The target was the probable nicotinate-nucleotide adenylyltransferase of a Flavobacteriaceae bacterium.

Target sequence: MQKIGLFFGTFDPIHKGHLELINFFIKNSDLEFIWLILTPQSPFKKKTEIQSSSSRLELISIALEGNSKVKINTIEFELPKPNYTFLTLRELKKQYPDNKFILLLGADNIVNFQNWKAYNEILENHELYIYPRKISGPIPNYFINHPKIYWMNAPLIDASSTDIRNKIKNKKSIRNLVPENVCYSILEKKLYI

Starting minibinder sequence: MDEREVDELKERIREEYEKDPENRKIVKRLARLMRLYVRAKERYKRGDRGALRRMEEYRQQIGKILGNLQFGAEDFVDELDRELIKMRQ

Predicted complex (target, then binder):
């Protein structure tokens, strides 16, 4: 069974922090592939902040530049809203029964994981690989020693798509926050202004 | 965020999420908490020192609800946290 790491996100835009984590998992884990599961735009974003899915997909494609270990997957666009992760995982297992799916989560997600719908089902069927993030509260004791949860020695990433979008609106440079080809594409297509 | 923006947020979430009856409760609870948060913000601006603590409490309750919505609300939460950090200064 091939082990596939699932990296969920809006990637709006994809940035060096995402790529650094992706490269870490490729180099330092048992994952054969990483699938970026593109999350549909959330109703929590203001309409003036919404970027098309095709723009996000294009930036991801540019950023990955033929990396054969990383694939984009848009399955959540075919699923009912809200996109609950346990339903996405069920559908992935249905479509790809010969793959083992491992959920890649930031520490900030694990803090509230017990509030996720059907979190027990997720843990029954999937391992979780946790990368460090700044957290706003304690990690529940139940998860700290859980046999399905693995704590990765990945770098602490302090980059965010929100900061990048704000810098673009304020006409500040994002050159060091995204790959150069992504930066050029954002500027050429006037995204996030 | 002001109260009109809370109404717009509620409507966007309602249009996308209320097909499932369980989501109706989540939308109502979230909208109520956001309105309380905004009203506490206005009181804090007018000198009510206790309002900041209430905003922080409402933010924590919002975070519990948004854990149920998983990856869809990350930027929204970041906006609230940045606002609270700024107000503590």

All structures and binding effects were computed predictions, not measurements.

The first step, Asp20Asn + Lys64Thr, changed binder residues in a loop and helix 3 that grazed target Lys117 and Asn115, respectively. The variant was predicted to bind worse than the baseline, the starting design. It had no reliable pose, which the loss of such marginal contacts did not explain.

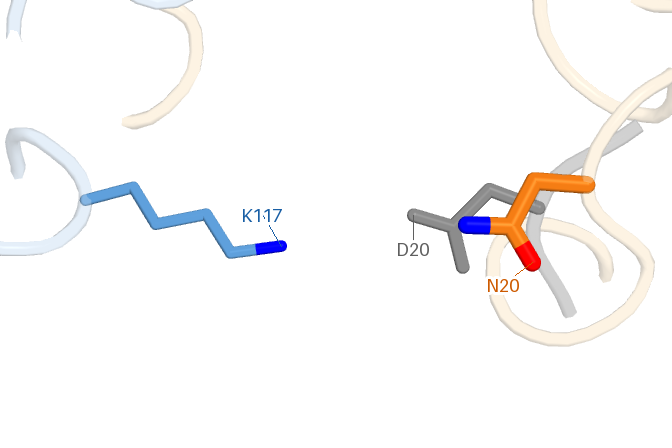
Asp20Asn near target Lys117, overlaid on the baseline pose, with the old side chain gray, the new one orange and target residues blue. Throughout, dashed lines are the polar contacts of just the one model drawn; the text goes by what most predictions agree on, which may be fewer bonds.

Ala73Leu + Asp75Glu altered helix 4, where Ala73 rested on target Phe44 and Asp75 formed salt bridges with target Lys45 and Arg165 and a hydrogen bond with Thr162. Following these mutations, predicted binding was weaker. Leu73 still met Phe44, and Glu75 kept both bridges but bonded to Thr10 instead. Binder Leu69 left Phe44, suggesting that added bulk had disturbed the fit.

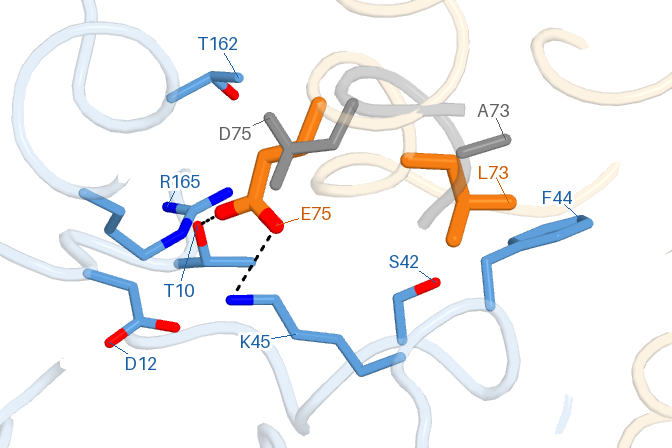
Ala73Leu + Asp75Glu with target Thr10, Phe44, Lys45, Thr162 and Arg165.

Asp20Asn + Glu74Asp paired the same loop mutation, beside target Lys117, with one at a helix 4 residue lacking stable target contacts. Predicted binding got worse. Neither new residue engaged the target consistently, and binder Asn23 lost its hydrogen bond to target Tyr84. Removing a negative charge near Lys117 may have contributed.

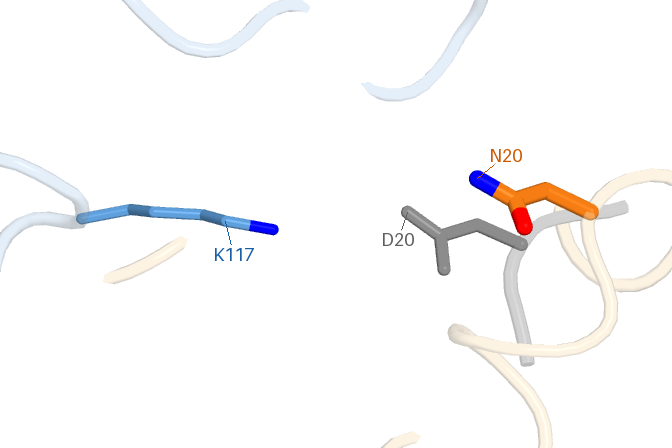
Asp20Asn beside target Lys117.

Gly67Leu + Ala73Trp enlarged a helix 3 residue that brushed target Asn115 and Trp116, and the helix 4 alanine on target Phe44. The modelled complex weakened. Leu67 reached target Asn112 and Trp73 stayed on Phe44, but binder Gln70 lost its hydrogen bond to the target Thr85 backbone. Either side chain may have been too large.

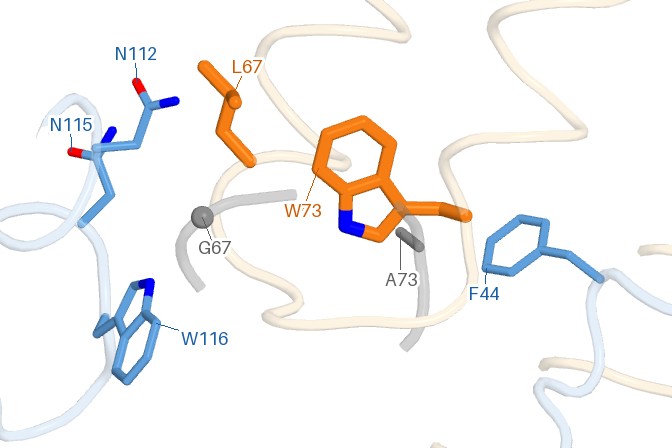
Gly67Leu + Ala73Trp with target Phe44, Asn112, Asn115 and Trp116.

Phe76Leu replaced a helix 4 ring that lay against target Phe44. The variant was predicted to be about indistinguishable from the baseline, which was retained. Leu76 kept the contact, so a smaller hydrophobic group apparently sufficed in this background.

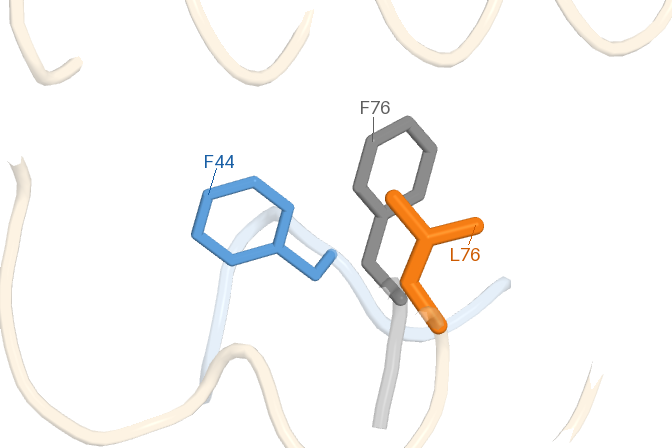
Phe76Leu against target Phe44.

Phe71Leu changed the helix 4 residue nestled among target Phe8, Leu105 and Trp116. This variant was predicted to be a worse binder than the baseline. No dependable pose emerged, possibly because leucine could not fill this hydrophobic site as the ring had.

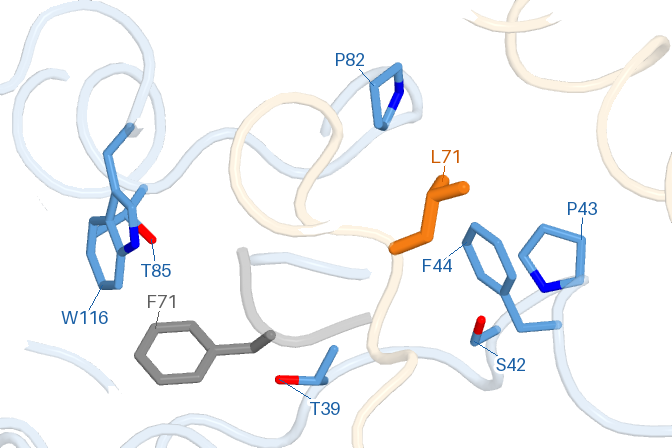
Phe71Leu overlaid on the baseline pose, with target Pro43, Phe44, Thr85 and Trp116.

Tyr17Trp + Asp75Asn altered a helix 1 ring on target Pro43 and Pro82, and the helix 4 aspartate bridging target Lys45 and Arg165. The target was expected to be bound about as well as before, and the baseline stood. Trp17 additionally reached Phe44 and Lys81, while Asn75 kept only the Thr162 hydrogen bond. Broader packing may have offset the lost salt bridges.

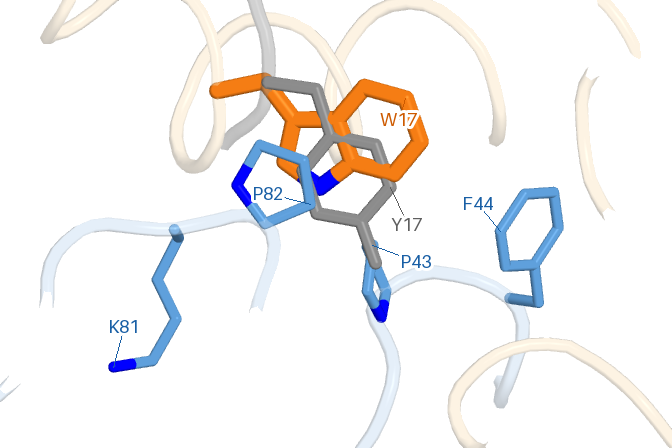
Tyr17Trp with target Pro43, Phe44, Lys81 and Pro82.

Asp78Glu lengthened a helix 4 side chain that scarcely reached target Thr162. Predicted binding improved, and the variant became the baseline. Glu78 lay against Thr162 and hydrogen-bonded to target Ser160, probably because the extra methylene brought its carboxylate within range.

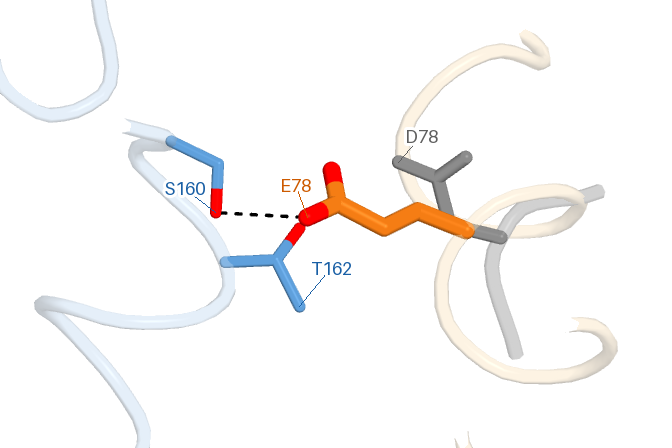
Asp78Glu with target Ser160 and Thr162.

Leu30His + Gly67Ala changed a helix 2 residue on target Phe44 and the helix 3 glycine skirting target Asn112, Asn115 and Trp116. The modelled complex strengthened greatly, and both mutations were carried forward. His30 only grazed Phe44, whereas Ala67 fitted against both asparagines, and binder Arg82 gained a salt bridge to target Asp158. A methyl group may have filled a small gap and stabilized the helix, although neither mutation was tested alone.

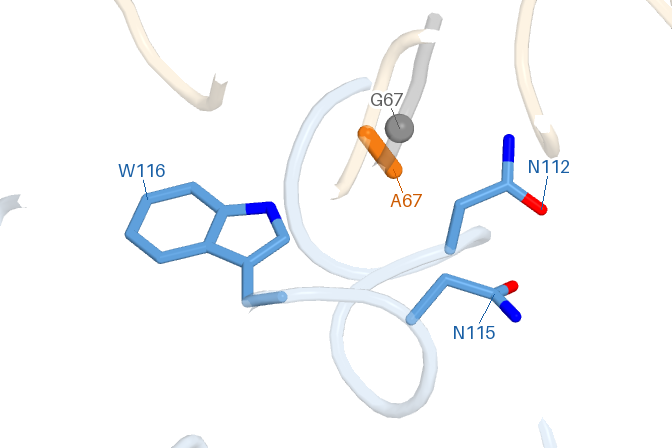
Gly67Ala with target Asn112, Asn115 and Trp116.

Glu16Met + Gln70Glu involved a helix 1 glutamate that lay on target Pro43 and formed a salt bridge with Lys81, and the loop glutamine before helix 4. That glutamine contacted target Tyr84, Thr85 and Trp116 and hydrogen-bonded to Thr85 and the Lys117 backbone. Predicted binding was far looser. Met16 lost the bridge, and Glu70 lost the Tyr84 contact and the Lys117 bond. A carboxylate, unable to donate hydrogen bonds, probably suited this site poorly.

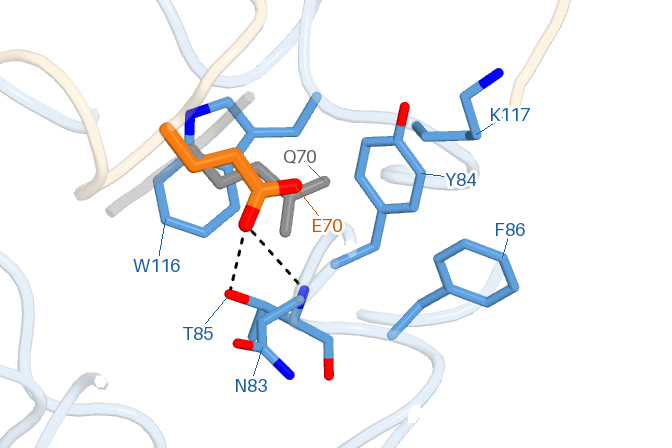
Gln70Glu with target Tyr84, Thr85, Trp116 and Lys117.

Glu16Met alone again replaced the helix 1 partner of target Pro43 and Lys81. The variant was predicted to bind worse than the baseline. Methionine preserved the packing but not the salt bridge, the likely cause, and binder Asp20 lost a hydrogen bond to target Tyr84. The larger drop in the preceding step implicated Gln70Glu as well.

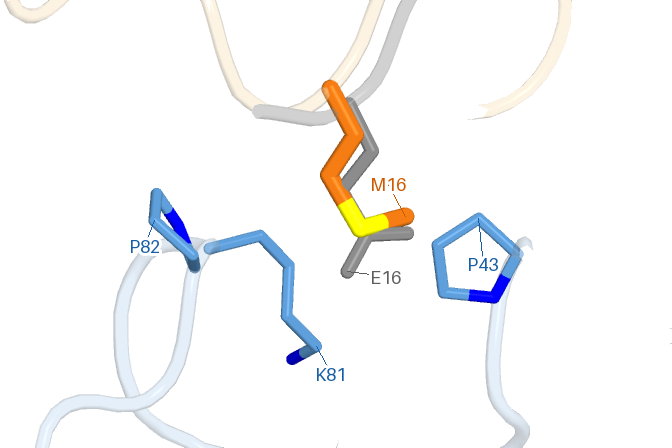
Glu16Met with target Pro43, Lys81 and Pro82.

Arg59Phe changed a helix 3 residue in only faint contact with target Ser136. Following this mutation, much weaker binding was predicted. The variant could not be placed reliably, a result the original contact did not account for.

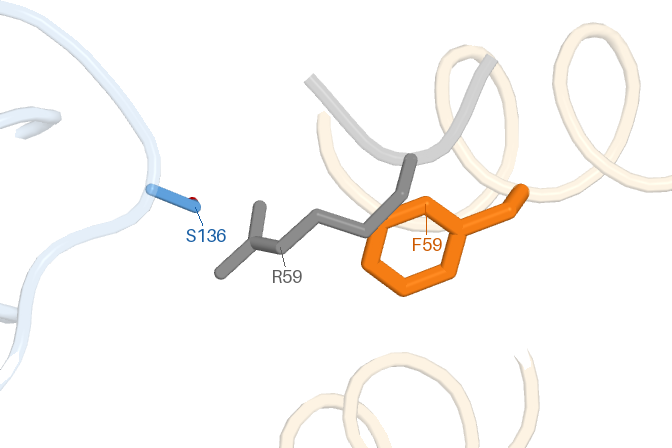
Arg59Phe beside target Ser136.

Tyr17Phe removed the hydroxyl from the helix 1 ring, which now lay on target Pro43, Phe44 and Pro82. Predicted binding got far worse. Phe17 kept the prolines but lost Phe44, as did binder Leu9, and binder Glu5 lost its salt bridge to target Lys46. Since tryptophan had been tolerated in an earlier pair, ring size or a polar group may have helped position this helix.

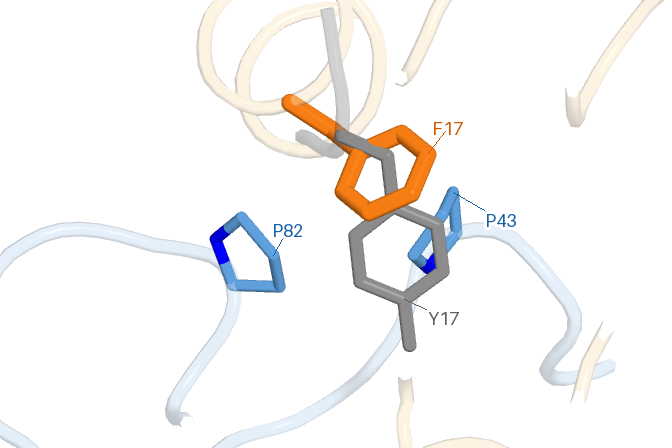
Tyr17Phe with target Pro43 and Pro82, the baseline binder overlaid on the new pose.

Phe76Leu, at the helix 4 contact with target Phe44, was repeated on the current baseline. The modelled complex weakened sharply. Leu76 still touched Phe44, but binder Tyr17 no longer did, and binder Ala67 left target Asn115. With binder Leu30 already replaced, the packing around Phe44 may have had less to spare than before.

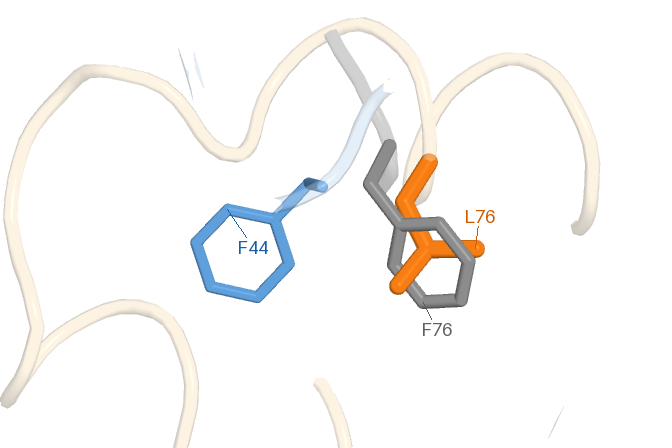
Phe76Leu beside target Phe44.

Ile13Tyr altered a helix 1 residue seated on target Pro43 and Phe44. The variant was predicted to bind far more loosely. Tyr13 retained both contacts, but binder Tyr17 lost Phe44 and binder Asp20 lost its bond to target Tyr84, suggesting that the larger ring displaced its neighbours.

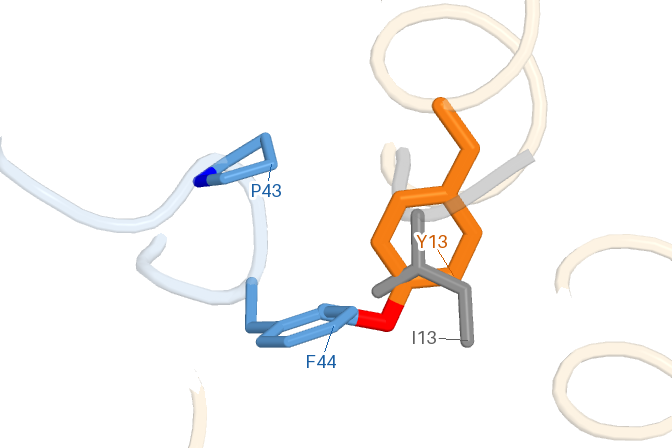
Ile13Tyr with target Pro43 and Phe44.

Gln70Ser shortened the loop residue that engaged target Tyr84, Thr85, Trp116 and Lys117. The variant was predicted to be a far worse binder than the baseline. It had no well-defined pose, probably because serine was too short to span these partners.

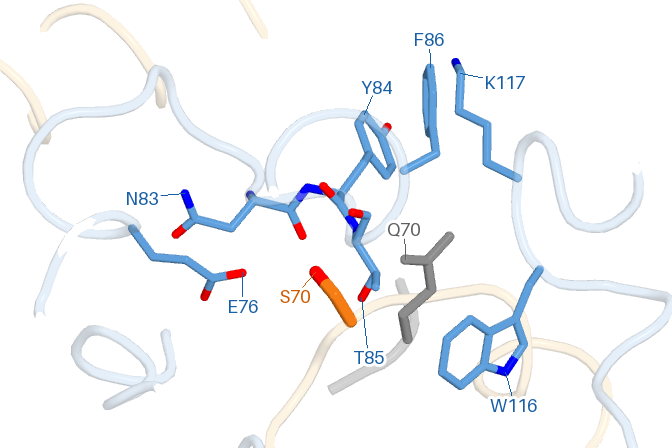
Gln70Ser overlaid on the baseline pose, with target Tyr84, Thr85, Trp116 and Lys117.

The best design, Leu30His + Gly67Ala + Asp78Glu, had a confidently modelled interface and was predicted to bind far better than the starting design.

Final sequence: MDEREVDELKERIREEYEKDPENRKIVKRHARLMRLYVRAKERYKRGDRGALRRMEEYRQQIGKILANLQFGAEDFVEELDRELIKMRQ

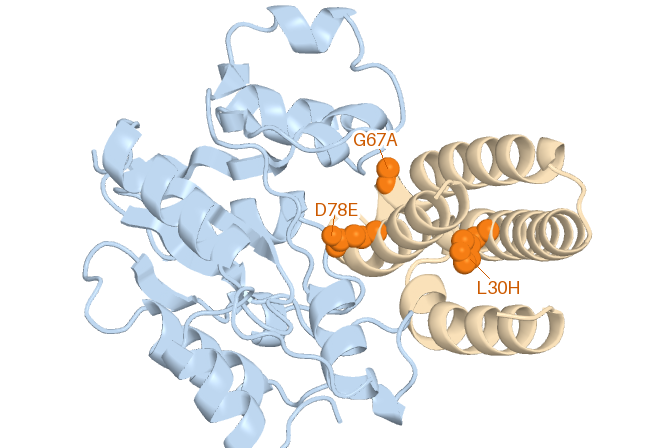
The final complex, with the target pale blue, the binder pale orange and the mutated side chains as orange spheres.

Overall, the predictions favored a close hydrophobic fit around target Pro43 and Phe44, supplied by binder Leu9, Ile13, Tyr17, Leu66, Leu69, Ala73 and Phe76. They also favored an aromatic ring at binder position 71, against target Phe8, Leu105 and Trp116, and a long, neutral amide at 70 to hydrogen-bond with target Thr85 and Lys117. Alanine at 67, facing target Asn112 and Asn115, did well together with histidine at 30. Glutamate was preferred at 16, opposite target Lys81, and at 78, although its contacts with target Ser160 and Thr162 were not evident in the final model.

The predictions argued against tyrosine at binder position 13, phenylalanine at 17 or 59, leucine at 71, and serine or glutamate at 70. Bulky residues at 67 and 73, and asparagine at 20, were disfavored only in paired mutations. Leucine at 76 was tolerated in the starting design but costly later, so a conservative substitution needed rechecking whenever the baseline changed.